# Mutating a minibinder against a Nitrospinota cytochrome c

The target was cytochrome c from Nitrospinota, possibly a single domain of it: MSMYRMSGMIFFVALMWMSPAFADHEPEKSQCPQKRQTSKAPDEFLNLVSPLAVSKKRIEKGRLLYQTQATPLQCRHCHGKKGSGVGHMGLEANPPARNFTCSEIMRTISDGQMFFAIKKGIRGTTMPAYSDLVDWKIWVLIQYIRSLESRDL

The starting minibinder was: QPSLSTVRAQVSMIRQLLRDAGDDPAKGRRSLERLAEHIQDDNAGVRRYIQAILDDPNGLREGANIDPDDPDLLRRLAQ

Predicted structure:
């Protein structure tokens, strides 16, 4: 019965199709809003406001820190080049890296909370402390991060 | 010559990546390999430490329990 020999070839194709369920395909962008909790910063940090007016030059300095200069690790490796929360390091983190493009969540996070998270890290997560960044660098980094939020245009 | 605070932060990331991997050793290995790729130019000591973890049959389990505040470890890795 020659019809049964052709059926064997179809089984191989079907098995390859089932493999996509195990490919660990990550979305191009993290969810907005993300389901996560962030420990509240101490009140002395929550009330901090930047001493620096927003400017294109400061945003550009923040971009350079984010993409190339920050230590211990450039921000883009976890948060993505565009702040999507889907950098290649962020794919393995739990909780995943914050999606900075999600204005719904970013509006609920004060600049002081962000300053604390960058300066001190977030205990129990892969977000490290950037203790060697002087304060003005953290503030211009925050200006750049705020520029990544989705716009209501 | 990386600062001790930079090395401490990198050791803290190693431990947390291995804790996040839990019982999935393939995830732990991928996470450490990606970290080593992105720090190798700045921190040869930390990169070598990651490789030692990856080469040791018990490295992933023991690495999930390292102390990122151990001053002797941090000084050795900063060299």
């Amino acid at each position: 019965m020659s019809m049964y020999r052709m059926s064997g070839m179809i089984f191989f194709v079907a098995l390859m199709w089932m493999s996509p369920a195990f490919a660990d395909h990550e979305p191009e962008k993290s969810q907005c809003p993300q389901k996560r909790q962030t420990s509240k910063a101490p009140d002395e940090f929550l009330n901090l406001v930047s001493p620096l007016a927003v400017s294109k030059k400061r945003i550009e300095k923040g971009r350079l820190l984010y993409q190339t200069q920050a230590t211990p690790l450039q921000c883009r490796h976890c948060h993505g080049k565009k702040g999507s929360g889907v950098g290649h390091m962020g794919l393995e983190a739990n909780p995943p890296a914050r999606n900075f493009t999600c204005s719904e969540i970013m509006r609920t996070i004060s600049d002081g909370q962000m300053f604390f998270a960058i300066k001190k890290g977030i205990r129990g997560t892969t977000m490290p402390a950037y203790s060697d960044l002087v304060d003005w660098k953290i503030w211009v980094l925050i200006q750049y991060i705020r520029s990544l939020e989705s716009r209501d245009l | 010559q990386p600062s001790l605070s930079t090395v401490r932060a990198q050791v803290s990331m190693i431990r947390q990546l291995l804790r996040d991997a839990g019982d999935d050793p393939a995830k732990g290995r991928r996470s450490l390999e990606r970290l080593a790729e992105h720090i190798q130019d700045d921190n040869a000591g930390v990169r070598r430490y990651i490789q030692a973890i990856l080469d040791d049959p018990n490295g992933l389990r023991e690495g999930a329990n390292i102390d990122p505040d151990d001053p002797d470890l941090l000084r050795r890795l900063a060299q």

All effects on binding were estimated from computed structures, and none has been tested experimentally.

## Step 1: p.His38Tyr

The mutation p.His38Tyr, in the binder's second helix, was predicted to be advantageous and gave the new reference. Histidine had rested against target His77 and Met89. Tyrosine kept both and also reached target His88, packing against it and forming a hydrogen bond. Its longer, hydroxyl-tipped ring probably spanned this patch better.

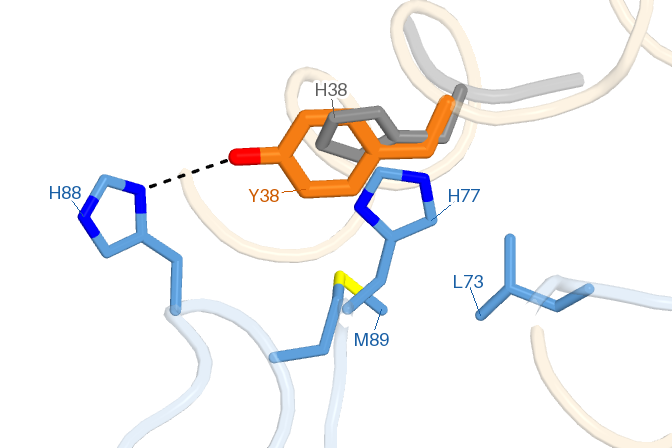
The p.His38Tyr site, with the old side chain in gray, the new one in orange, and target Leu73, His77, His88 and Met89 in blue. Each close-up shows one of several predicted models, with close polar atoms joined by dashes; only those that persist from model to model count as bonds in the text.

## Step 2: p.Arg34Thr

With p.Arg34Thr, one turn earlier in helix 2, the modelled interaction got weaker. Arginine had lain against target His88, hydrogen-bonded to its backbone and formed a salt bridge with target Glu92. Threonine, short and neutral, touched only target Met89, suggesting that reach and charge mattered. Binder Met13 also lost contact with target Pro72.

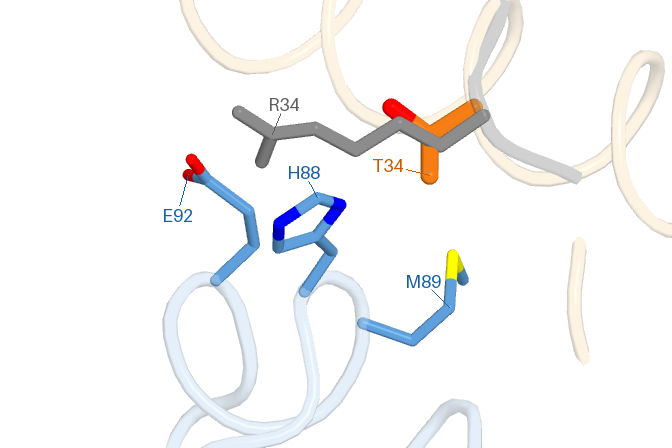
The p.Arg34Thr mutation beside target His88, Met89 and Glu92.

## Step 3: p.Ala9Ser and p.Met13Phe

Together, the helix 1 mutations p.Ala9Ser and p.Met13Phe ranked far lower than the reference. Serine kept alanine's contact with target Pro72 and added a hydrogen bond to the backbone of target Ala129. Phenylalanine retained target Leu73 but traded Pro72 and Pro128 for Met89 and Thr126, while binder Leu35 lost target Met89. The rigid ring may have fitted poorly, but neither mutation was tested alone.

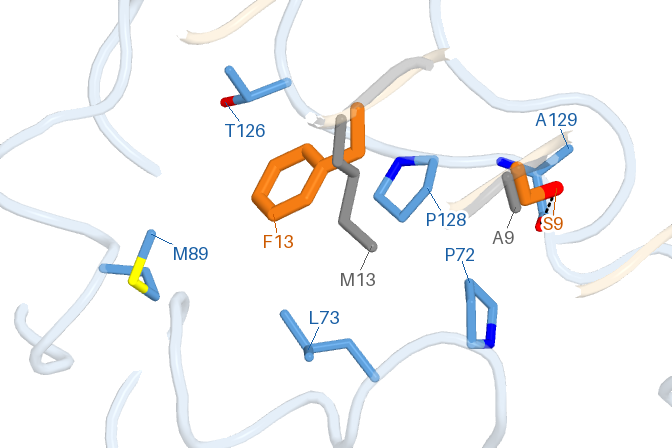
Mutations p.Ala9Ser and p.Met13Phe among target Pro72, Leu73, Met89, Thr126, Pro128 and Ala129.

## Step 4: p.Ala9Phe and p.Met13Val

Combining p.Ala9Phe with p.Met13Val was computed to be strongly unfavorable. The binder docked differently: residue 9 left target Pro72 for Met89, Glu92, Ala93 and Thr126, and residue 13 met only target Met89. Shifting bulk along helix 1 presumably spoiled the original fit.

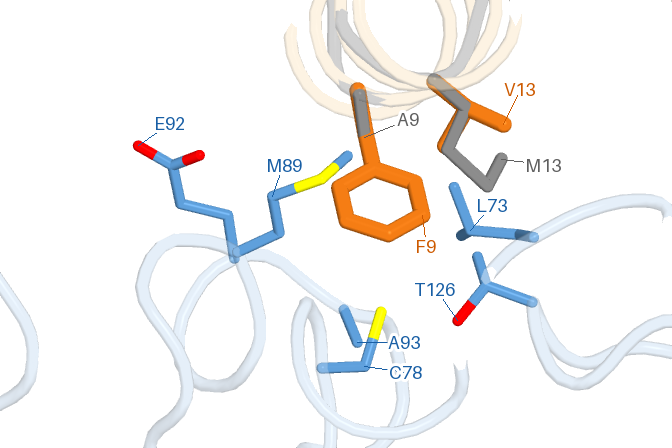
Mutations p.Ala9Phe and p.Met13Val near target Met89, Glu92, Ala93 and Thr126, with the old binder laid onto the new pose.

## Step 5: p.Thr6Tyr

Near the start of helix 1, p.Thr6Tyr was predicted to be severely damaging. Threonine had sat against target Pro72 while hydrogen-bonding to target Asp132; with tyrosine, no reliable binding arrangement emerged. Tyrosine carries its hydroxyl much farther from the backbone and probably could not do both jobs.

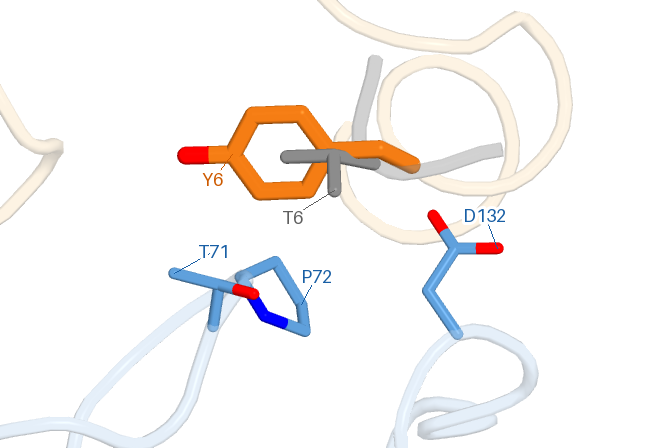
The p.Thr6Tyr site with target Thr71, Pro72 and Asp132.

## Step 6: p.Ala9Leu

On its own, p.Ala9Leu ranked lower. The binder again changed pose, with leucine against target Met89, Glu92, Ala93 and Thr126 instead of Pro72. Enlarging this one side chain was therefore enough to rearrange the modelled complex.

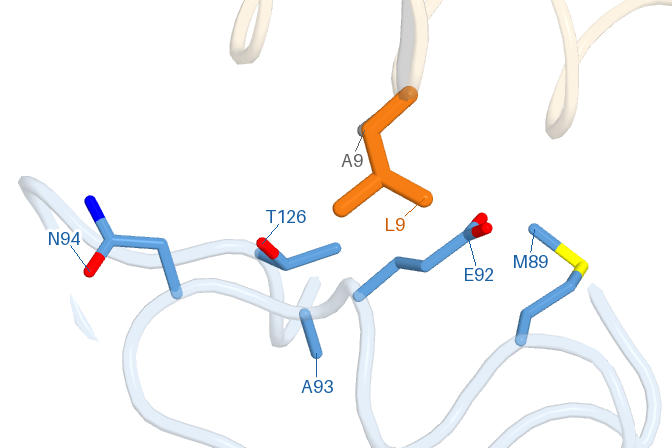
The p.Ala9Leu mutation near target Met89, Glu92, Ala93 and Thr126, with the old binder superposed on the new pose.

## Step 7: p.Ala9Tyr

The modelled interaction became much weaker with p.Ala9Tyr. The binder could no longer be placed with confidence, plausibly because the space that held alanine's methyl beside target Pro72 could not take a ring.

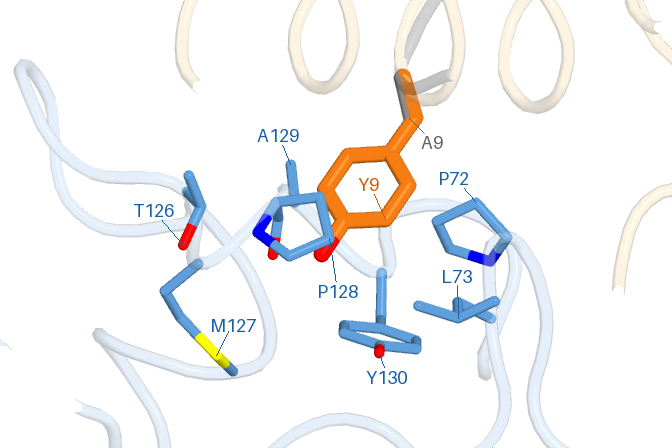
The p.Ala9Tyr variant laid onto the earlier pose, near target Pro72, Leu73, Pro128 and Ala129.

## Step 8: p.Leu35Ile

In helix 2, p.Leu35Ile was computed to be unfavorable. Leucine had bridged the hydrophobic side chains of target Leu73 and Met89, whereas isoleucine reached only Met89. Since the two are isomers, shape was the likely cause.

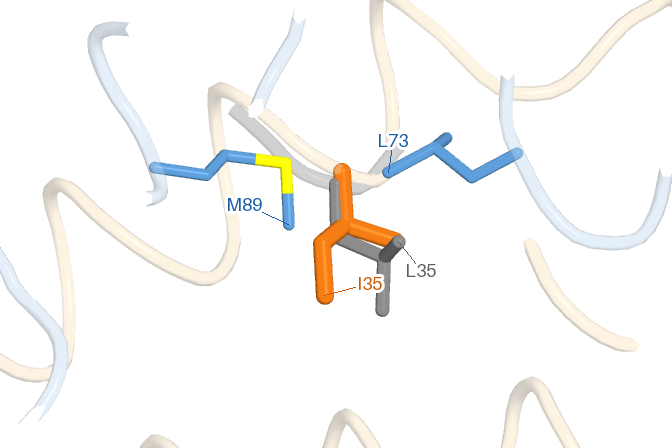
The p.Leu35Ile site with target Leu73 and Met89.

## Step 9: p.Asp20Glu

The helix 1 mutation p.Asp20Glu ranked lower. Both acids touched target Asn94 and hydrogen-bonded to its backbone. Elsewhere, however, binder Met13 lost target Pro72, and binder Tyr38 lost its hydrogen bond to target His88. Accommodating the extra methylene may have nudged the whole binder.

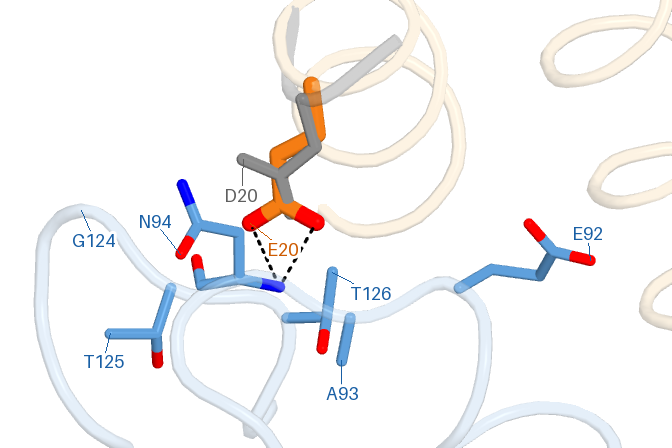
The p.Asp20Glu mutation near target Glu92, Ala93, Asn94 and Thr126.

## Step 10: p.Ser31Asn and p.Ile66Val

With p.Ser31Asn and p.Ile66Val, the modelled interaction got stronger, and both joined Tyr38 in the reference. In helix 2, serine had only grazed target Met89 and Glu92. Asparagine settled against target Leu91 and Glu92 and hydrogen-bonded to the Glu92 backbone, a natural partner for an amide.

Binder Leu17 moved from target Met89 to Leu91, and binder Met13 let go of target Pro72 and Leu73. Binder residue 66, in a loop, made no lasting target contact before or after, so Asn31 seemed the likelier contributor, although no variant separated them.

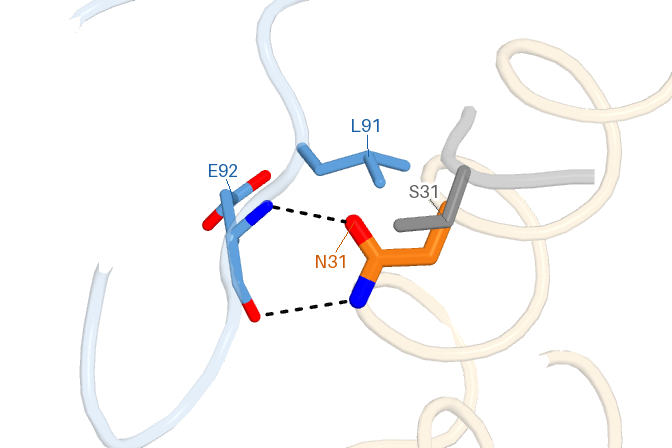
The p.Ser31Asn site with target Leu91 and Glu92.

## Step 11: p.Leu35Tyr and p.Tyr38Gln

The helix 2 pair p.Leu35Tyr and p.Tyr38Gln was predicted to be highly damaging. In the reference, binder Leu35 only brushed target Met89 and Leu91, while binder Tyr38 lay against target His77 and Met89. The variant gave no trustworthy complex, so contacts could not apportion the loss.

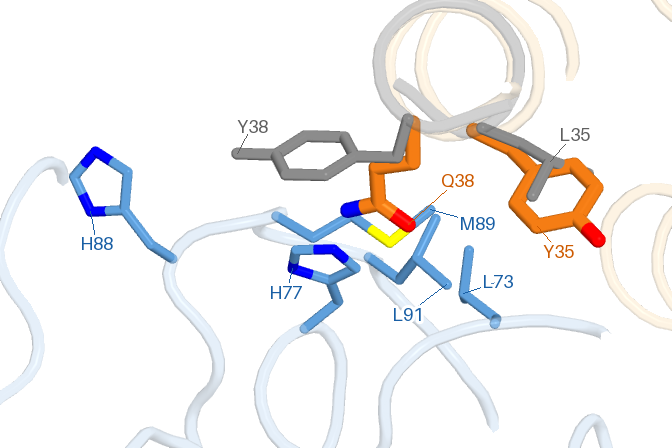
The variant with p.Leu35Tyr and p.Tyr38Gln laid onto the earlier pose, beside target Leu73, His77, Met89 and Leu91.

## Step 12: p.Tyr38Arg

The p.Tyr38Arg variant ranked far lower. Arginine still touched target His77 and Met89. Binder Asn31 lost its packing against target Glu92, but binder Met13 and Leu35 gained target Leu73, and binder Lys27 hydrogen-bonded to the Glu92 backbone. These exchanges did not explain so large a drop; the patch may prefer an aromatic ring to a flexible cation.

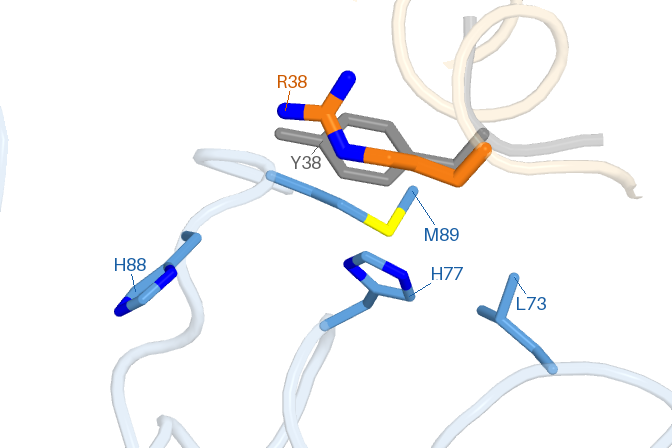
The p.Tyr38Arg mutation among target Leu73, His77, His88 and Met89.

## Step 13: p.Arg30Lys

Also in helix 2, p.Arg30Lys was computed to be very unfavorable. Either residue formed a salt bridge with target Glu92, so the contacts offered no explanation. Arginine's flat guanidinium may engage the carboxylate with better geometry than lysine's amine.

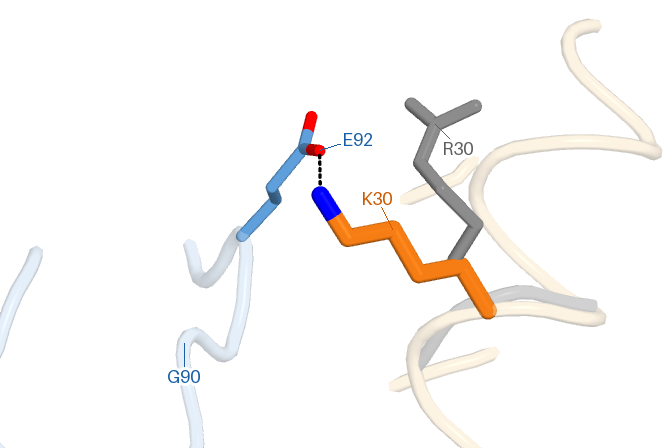
The p.Arg30Lys site with target Gly90 and Glu92.

## Step 14: p.Tyr38Gln

Taken alone, p.Tyr38Gln made the modelled interaction much weaker. Glutamine retained target His77 and Met89 and even hydrogen-bonded to His77, while binder Arg34 gained a hydrogen bond to the Met89 backbone. Extra polar contacts apparently could not replace the ring's broad surface.

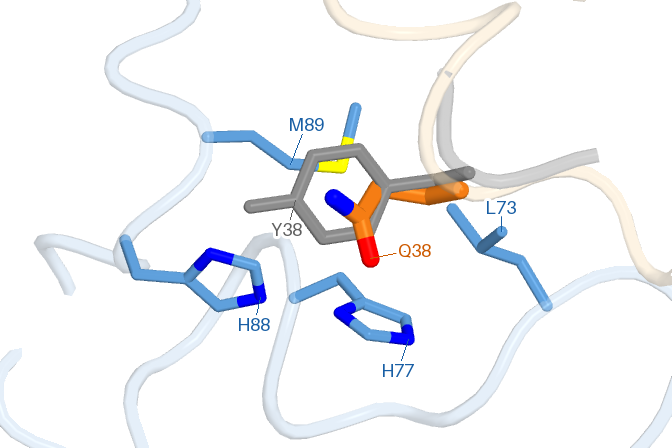
The p.Tyr38Gln mutation beside target Leu73, His77, His88 and Met89.

## Step 15: p.Met13Glu

In the middle of helix 1, p.Met13Glu was predicted to be severely damaging. Methionine had leaned on target Pro128, and glutamate left the binder without a dependable placement. Burying a charge in these largely nonpolar surroundings was probably too costly.

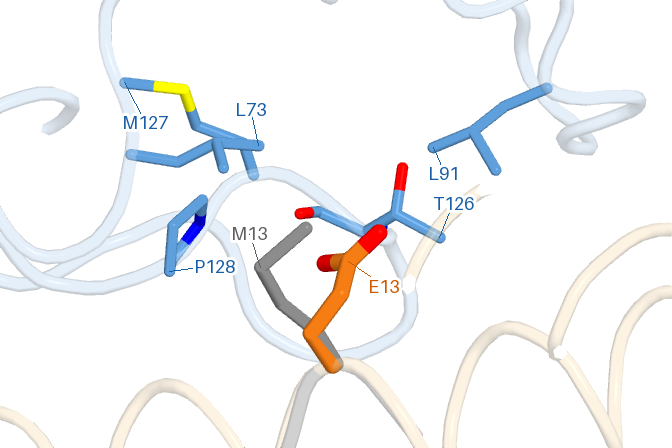
The p.Met13Glu variant superposed on the earlier pose, near target Leu73, Leu91, Thr126 and Pro128.

## Step 16: p.Ala9Val

The design carrying p.Ala9Val ranked far lower. Alanine had still been touching target Pro72, and with valine no convincing complex formed. Even this modest enlargement seemed too much, in keeping with leucine and tyrosine; valine's low helix propensity may have added to the cost.

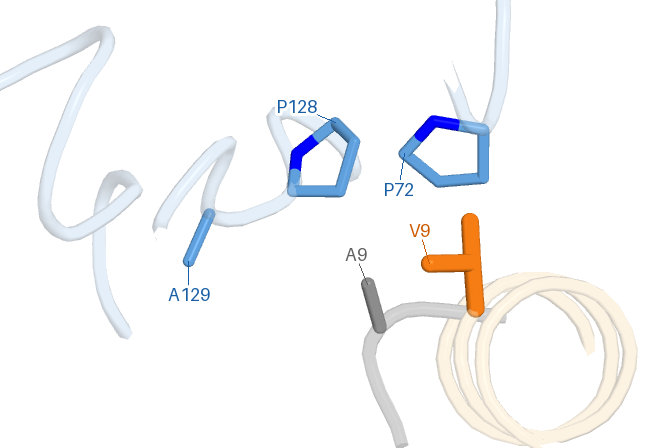
The p.Ala9Val site with target Pro72, Pro128 and Ala129.

## Step 17: p.Gln10Leu

The helix 1 mutation p.Gln10Leu was computed to be favorable and was kept. Leucine gave up glutamine's hydrogen bond to the backbone of target Pro72 but stayed against that residue. Binder Met13 exchanged target Pro128 for Leu73 and Thr126, binder Leu35 regained target Leu73, and binder Ala9 lost Pro72. A nonpolar partner probably suited the proline ring, and the neighboring repacking may have helped.

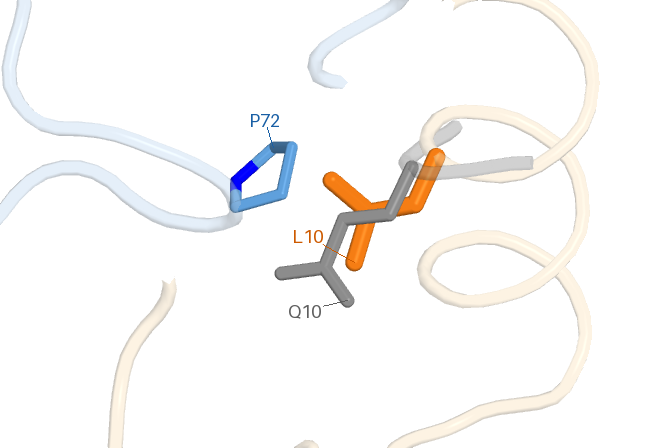
The p.Gln10Leu mutation beside target Pro72.

## The resulting design

The best design carried p.Gln10Leu, p.Ser31Asn, p.His38Tyr and p.Ile66Val. It ranked far higher than the start, and its interface was predicted with confidence.

Its sequence was: QPSLSTVRALVSMIRQLLRDAGDDPAKGRRNLERLAEYIQDDNAGVRRYIQAILDDPNGLREGANVDPDDPDLLRRLAQ

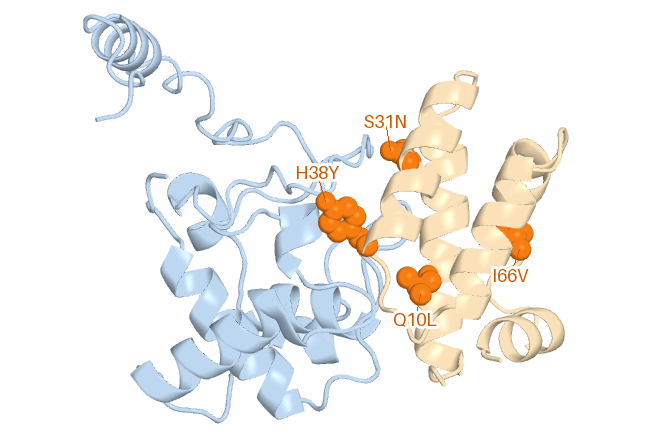
The whole final complex, with the target in pale blue, the binder in pale orange and side chains that differ from the start as orange spheres.

## What this target wants from a binder

The predictions favored two helices laid mainly against target loops, with a nonpolar center. Binder Leu10, Met13, Leu17 and Leu35 covered target Pro72, Leu73, Met89, Leu91 and Thr126. Against target His77 and Met89, tyrosine was the best residue tried at binder position 38.

Polar contacts surrounded this center. Binder Ser3, Ser5 and Thr6 offered small hydroxyl side chains to target Asp132, while binder Gln16 and Asp20 hydrogen-bonded to the backbones of target Gly124 and Asn94, respectively. Target Glu92 was best served by arginines at binder positions 30 and 34 and, probably, asparagine at 31.

The predictions argued against enlarging binder Ala9 or Thr6, placing an acid at 13, or removing the ring at 38. Even conservative swaps at 20, 30 and 35 ranked lower, and an added hydrogen bond was no guarantee of stronger predicted binding.